Engineer: A lone tryptophan sits among the helices of our site on ImmR, an HTH-type transcriptional regulator from Pelotomaculum.

The target sequence is: MTLGRRLKKARESRELTQVELGRLIGVTDATINRYEKDLRSPDPSTLKKLASVLETSVDYLLETTKGPDHDFEQLWPEGIKVLRRAHNKLSDTERERMLRLINAFIKEAEDEAEKGKK

The starting minibinder, 71 residues in three helices, is: SDEEDDDEFISRLERILRRLLKLLKRNGVKDKKKIQQVFEMVAKVIEAFMDGDDGAEKVVKELFEFIAKIL

This is the structural model for those sequences.
């Protein structure tokens, strides 16, 4: 996965348009589009701004030496097998319930982390 | 088709779990063994759902308590 594809994935996970991301870091939407298509590479200071706004790391955006998503796959190598088994075993209703429960749990953990900072 | 639905479920769950990884890292949890333990407990939650019963609530509680300790 290229830098441009990682940038696009991070932007979309934050539900930002190219225009909105450009406004937040001080470039045009055309410049964001060029970054995402790998037609132009952001300089180091722009990468730091992108990582900050997108709540990711420069290392994730530049992860060409370790391959895409290597942290997740290295930390949990059996994960895809577990996810595939869950898909095959669970009904649509059960899958939605599990997604809601896990999402609610992570939301609760995020809220507790915020309280600890106050 | 059904294959597209398969990719959607797995993709949605992966996004949720990557959000958990991001939460841990942003709060200073960088020890690979602790992060691996968190995801092993996530696997236990998912397996409890596959077994179809009450064990899932207990495992979710244990996972939350462990994460609260390390945050």
């Amino acid at each position: 996965m290229t830098l441009g594809r990682r940038l696009k994935k991070a932007r979309e996970s934050r539900e930002l348009t190219q225009v909105e991301l450009g406004r937040l870091i001080g470039v045009t939407d055309a410049t964001i589009n060029r970054y995402e298509k790998d037609l132009r590479s952001p300089d180091p200071s722009t990468l730091k701004k992108l990582a900050s706004v997108l709540e990711t790391s420069v290392d994730y955006l530049l992860e060409t030496t370790k391959g895409p998503d290597h942290d997740f796959e290295q930390l949990w190598p059996e994960g895809i097998k577990v996810l595939r088994r869950a898909h095959n075993k669970l009904s649509d209703t059960e899958r939605e319930r599990m997604l809601r429960l896990i999402n609610a749990f992570i939301k609760e953990a995020e809220d507790e982390a915020e309280k600890g900072k106050k | 088709s059904d294959e597209e639905d398969d990719d959607e479920f797995i993709s949605r769950l992966e996004r949720i779990l990557r959000r958990l990884l991001k939460l841990l890292k942003r709060n200073g949890v960088k020890d690979k063994k602790k992060i691996q333990q968190v995801f092993e407990m996530v696997a236990k939650v998912i397996e409890a759902f596959m077994d179809g019963d009450d064990g899932a609530e207990k495992v979710v509680k244990e996972l939350f308590e462990f994460i609260a300790k390390i945050l």

Analyst: Every verdict on binding comes from a prediction, and the structures too are computed, not measured.

Engineer: What happens in the first round, with the binder swaps F9K/I16Y/V42E?

Analyst: The design ranks lower. On helix 1, F9 lay against the target's A86, H87, R95, M98 and L99, and I16 against its I102, N103 and I106. V42, on helix 2, grazed target W76. The variant cannot be placed reliably, so I can only infer that charges suit these largely oily surfaces poorly.

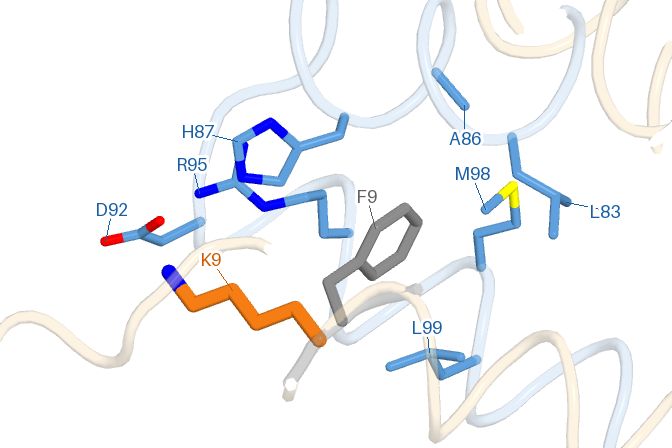
F9K is overlaid on the earlier pose near target A86, H87, M98 and L99, with the old side chain gray, the new orange and target residues blue. Each close-up shows one of several predicted models, with close polar atoms joined by dashes; a bond that most other predictions lack is treated as absent in the text.

Engineer: And M50F/I67Q/L71V?

Analyst: It is predicted to bind worse. F50 keeps methionine's target neighbors, and terminal position 71 stays peripheral. On helix 3, Q67 gives up isoleucine's hydrophobic contact with target F105, a plausible cause, though not an isolated one.

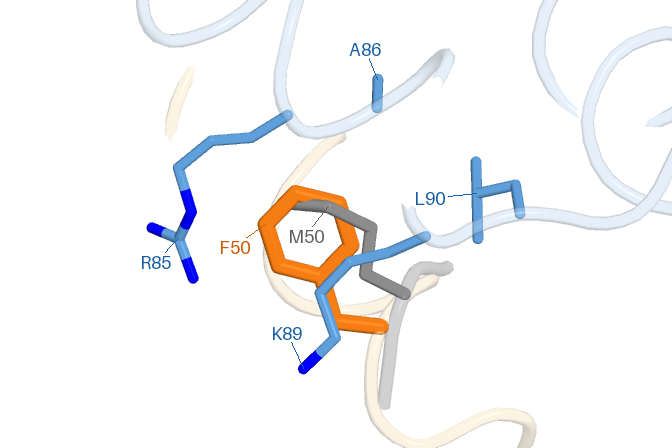
M50F appears beside target R85, A86, K89 and L90.

Engineer: How does K22R/Q36R fare?

Analyst: It ranks about level with the start. Neither side chain at binder position 22 holds a contact, while R36 only brushes target Q74 and L75, where glutamine rested against L75.

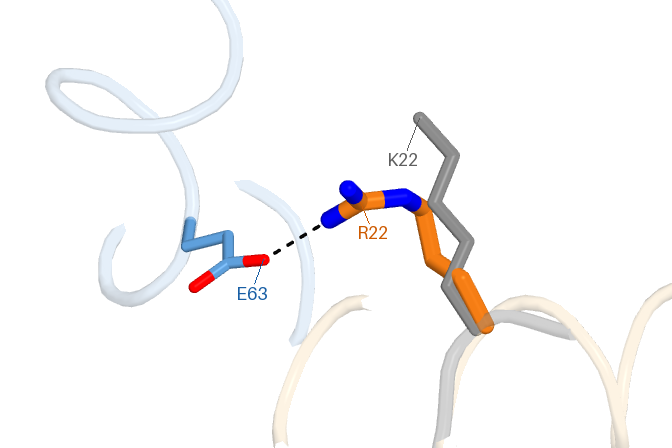
K22R is shown with target E63.

Engineer: What about R19I/L71H?

Analyst: By the model, it is less likely to bind. Binder R19 hydrogen-bonded to target N103 and formed a salt bridge with E110. Isoleucine still meets target I106 but can make neither polar link, which probably outweighs the faint contacts lost at position 71.

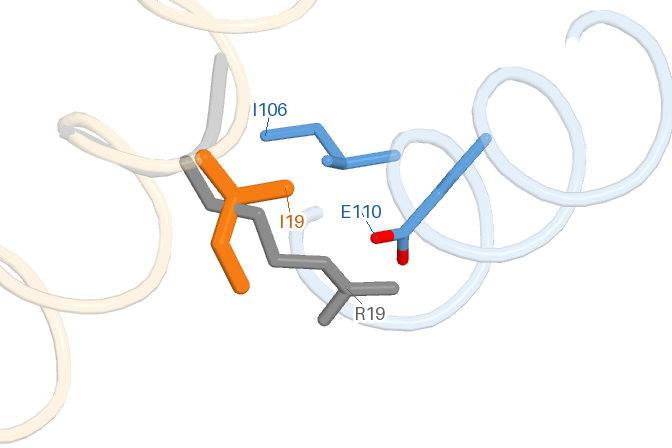
R19I is drawn with target I106 and E110.

Engineer: What comes of R18K/L63Y?

Analyst: The ranking hardly moves. K18 stays positive and preserves the salt bridge to target D69. Y63 loses leucine's contact with target F105, while binder E57 gains a salt bridge to target R97.

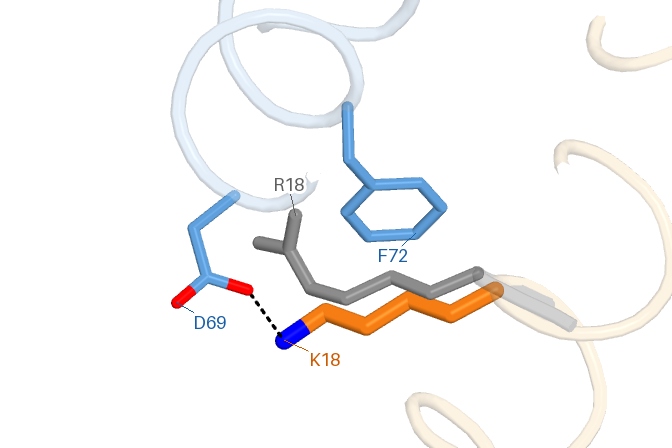
R18K appears with target D69 and F72.

Engineer: And R18L/L63F, at the same positions?

Analyst: Again, predicted binding is about the same. L18 keeps target F72 but drops the D69 bridge, and F63 leaves target F105. Neither lost contact seems essential here.

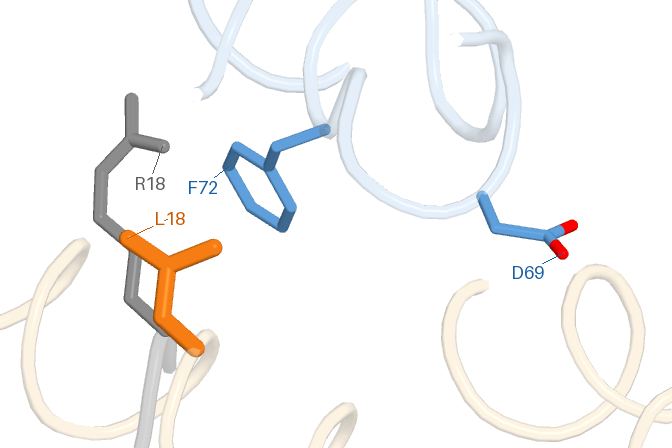
R18L is shown beside target D69 and F72.

Engineer: What does D6N/E47Q do?

Analyst: It leaves the rank essentially unchanged. N6 touches target H87 more lightly than aspartate did, and position 47 skims target R85 either way, so these binder charges appear dispensable.

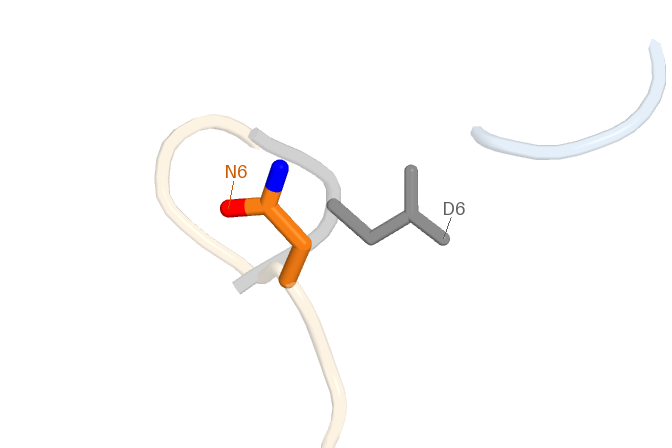
D6N is shown with no target residue close enough to draw.

Engineer: How about L20K/L21S/F64Y?

Analyst: That ranks lower. Binder L21 lay against target F72 and L75, and small, polar serine loses most of that. K20 pairs with target E110 while binder R19 loses that bridge, suggesting competition. Y64 retains phenylalanine's contacts, so I suspect the helix 1 swaps.

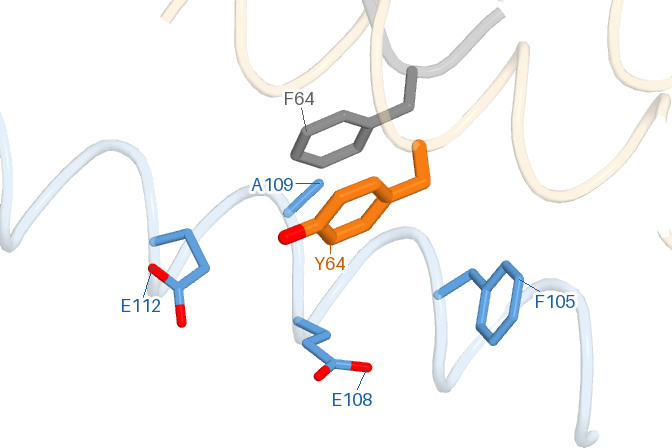
F64Y is drawn with target F105, E108, A109 and E112.

Engineer: Where does I16L/L23F/K25R land?

Analyst: It ranks higher and becomes the best design so far. L16 keeps isoleucine's partners, and the larger F23 reaches target A113 as well as A109 and E110. Binder L20 gains target F105, though R25 loses lysine's bridge to target D71. Wider hydrophobic coverage may explain the gain, but no swap can be credited alone.

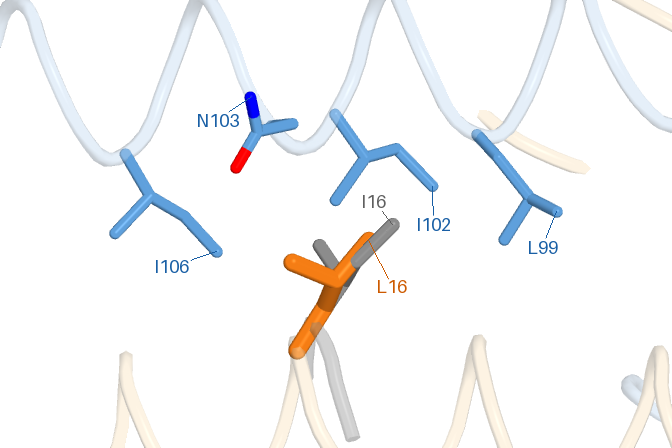
I16L appears among target L99, I102, N103 and I106.

Engineer: On that background, what about F9V/R18V/V60W?

Analyst: It is predicted to bind far worse. Of the broad target patch under F9, valine reaches only R95. V18 loosens contact with target F72, while W60 still meets target L101 and F105. Losing the ring at position 9 is the likeliest cause, consistent with the F9K round.

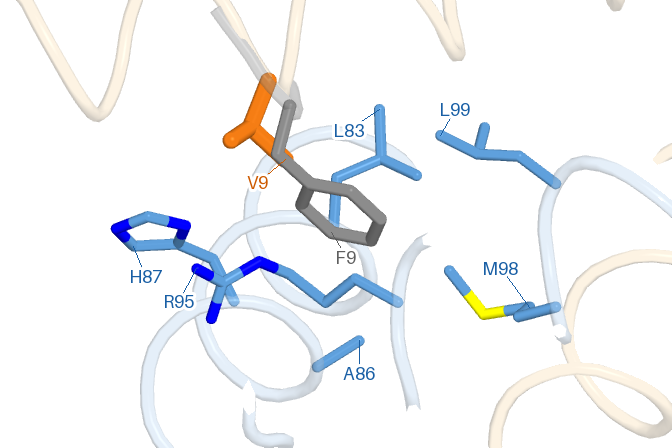
F9V is shown with target A86, H87, R95, M98 and L99.

Engineer: And D2N/A43S?

Analyst: By the model, this is more likely to bind, and both swaps carry forward. On helix 2, A43 rested against target V82, whereas serine hydrogen-bonds to the target's tryptophan, W76. Binder L13 also gains target I102, and I35 and Q36 regain target L75, though L16 leaves target I106. Position 2 has no lasting contact, so the small hydroxyl is the likelier contributor.

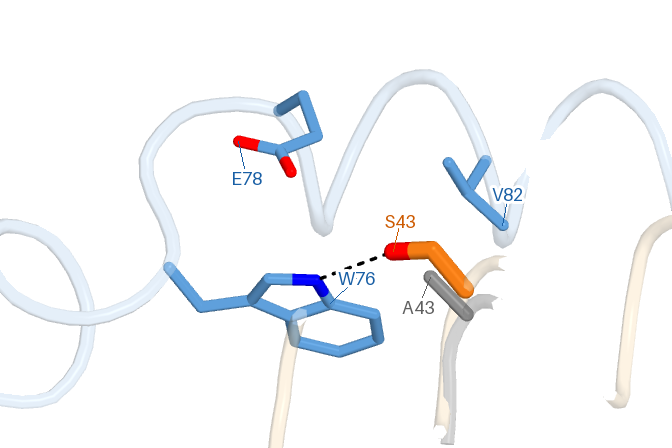
A43S appears beside target W76, E78 and V82.

Engineer: What does F64Y/A68Q give?

Analyst: It ranks alongside the best design so far and is not kept. Y64 holds target F105, E108 and A109 but loses E112. Q68 adds only glancing contacts where alanine had none.

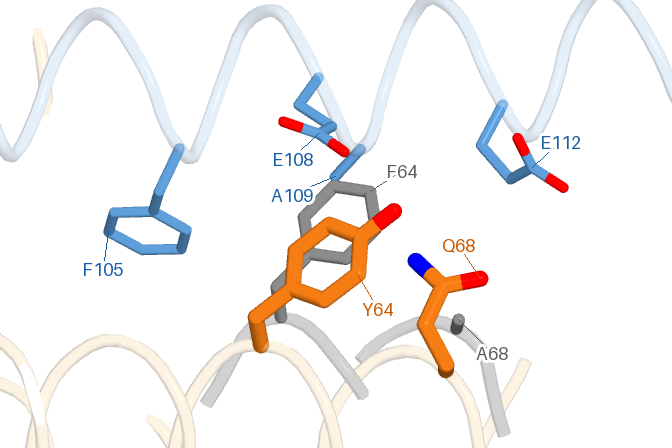
F64Y/A68Q is drawn with target F105, E108, A109 and E112.

Engineer: How does R15F/L63K do?

Analyst: It ranks far lower. Position 15 has no stable target contact before or after, while binder positions 63 and 20 both lose target F105. Tyrosine and phenylalanine at 63 lost that contact with little effect, so contacts alone don't explain the drop. Lysine's charge may disturb the hydrophobic packing there.

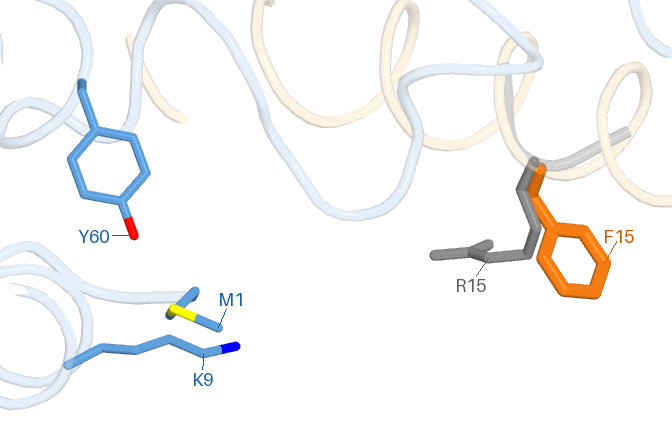
R15F is shown with target M1, K9 and Y60.

Engineer: What about I10V/E14Q?

Analyst: This pair is predicted to bind better and is kept. V10 retains target L83 and R84 and adds L39, on a target loop, while Q14 stays against L83. Binder D7 also reaches L39, and R18 hydrogen-bonds to the backbone of target D69. A smaller side chain and the removal of a charge may let helix 1 settle closer.

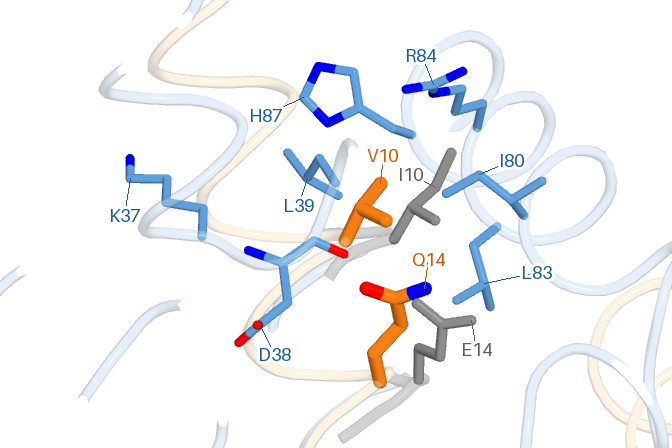
I10V/E14Q appears with target L39, I80, L83 and R84.

Engineer: And M50I/F64Y?

Analyst: There is no real change in rank, so neither stays. I50 covers target R85, A86, K89 and L90 as methionine did, suggesting another aliphatic side chain can serve. Y64 again loses target E112.

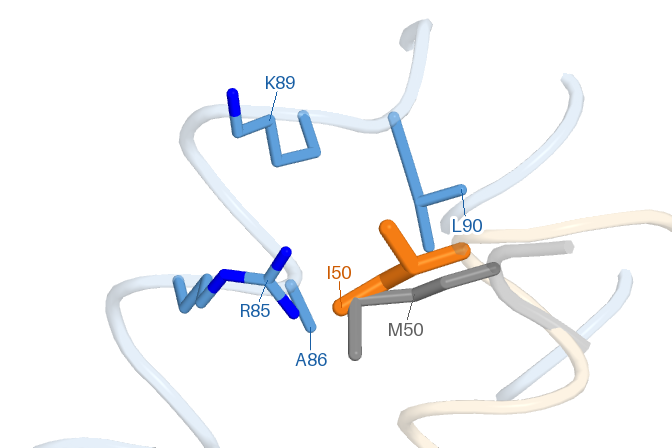
M50I is drawn beside target R85, A86, K89 and L90.

Engineer: What happens with Q14A/E57R?

Analyst: The model makes it less likely to bind. Alanine scarcely reaches target L83, and the recent gains of binder D7 and R18 disappear. Position 57 has no consistent partner either way, so the shortening at 14 is the more evident suspect.

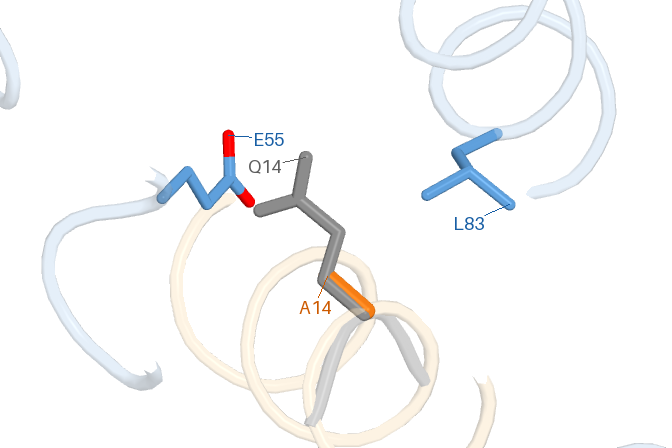
Q14A is shown with target E55 and L83.

Engineer: How about E4L/F64Y?

Analyst: It ranks lower. Unlike glutamate, L4 contacts target I80 and R84, but nearby binder residues rearrange: D6 loses target H87, D7 moves from target L39 to H87, and V10 loses target R84. Y64 sheds target E112, as it did in two neutral rounds, which points toward E4L disrupting its neighbors.

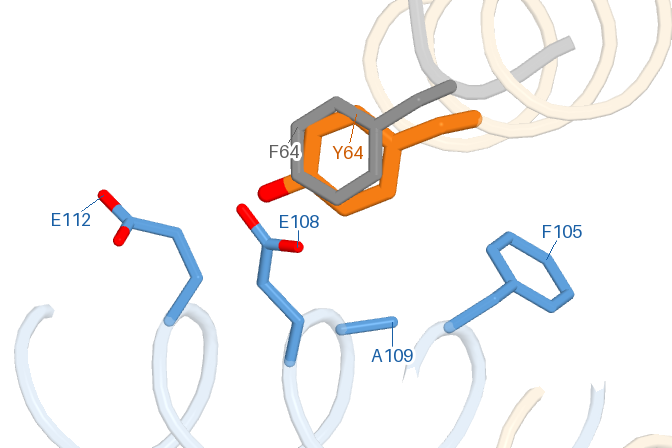
F64Y appears beside target F105, E108, A109 and E112.

Engineer: Which design is best overall?

Analyst: The one carrying D2N/I10V/E14Q/I16L/L23F/K25R/A43S, which ranks far higher than the start and has a confidently predicted interface.

Its sequence is: SNEEDDDEFVSRLQRLLRRLLKFLRRNGVKDKKKIQQVFEMVSKVIEAFMDGDDGAEKVVKELFEFIAKIL

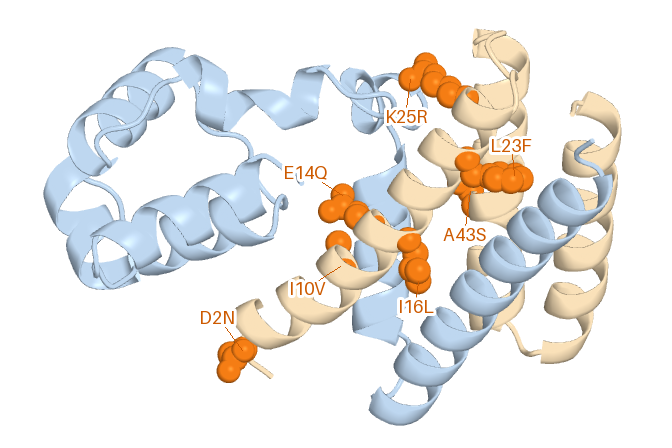
The final complex shows the target in pale blue and the binder in pale orange, with side chains changed from the start as orange spheres.

Engineer: So what does this target want from a binder?

Analyst: The predictions favor a broad hydrophobic face edged with polar links, though individual preferences are inferred from grouped swaps. On helix 1, that means a large ring at 9 against target M98 and L99, valine at 10 and glutamine at 14 by target L83, leucines at 13, 16, 17, 20 and 21, and phenylalanine at 23. Arginine at 19 suits target N103 and E110. On helix 2, they favor a small hydrogen-bonding serine at 43, with binder F39, V42 and I46 around target W76, and methionine or isoleucine at 50. On helix 3, an aromatic at 64 and isoleucine at 67 cover target F105.

They disfavor designs that shrink binder positions 9, 14 or 21, remove the arginine at 19, make 67 polar, put leucine at 4, or bring charge into 9, 20, 42 or 63.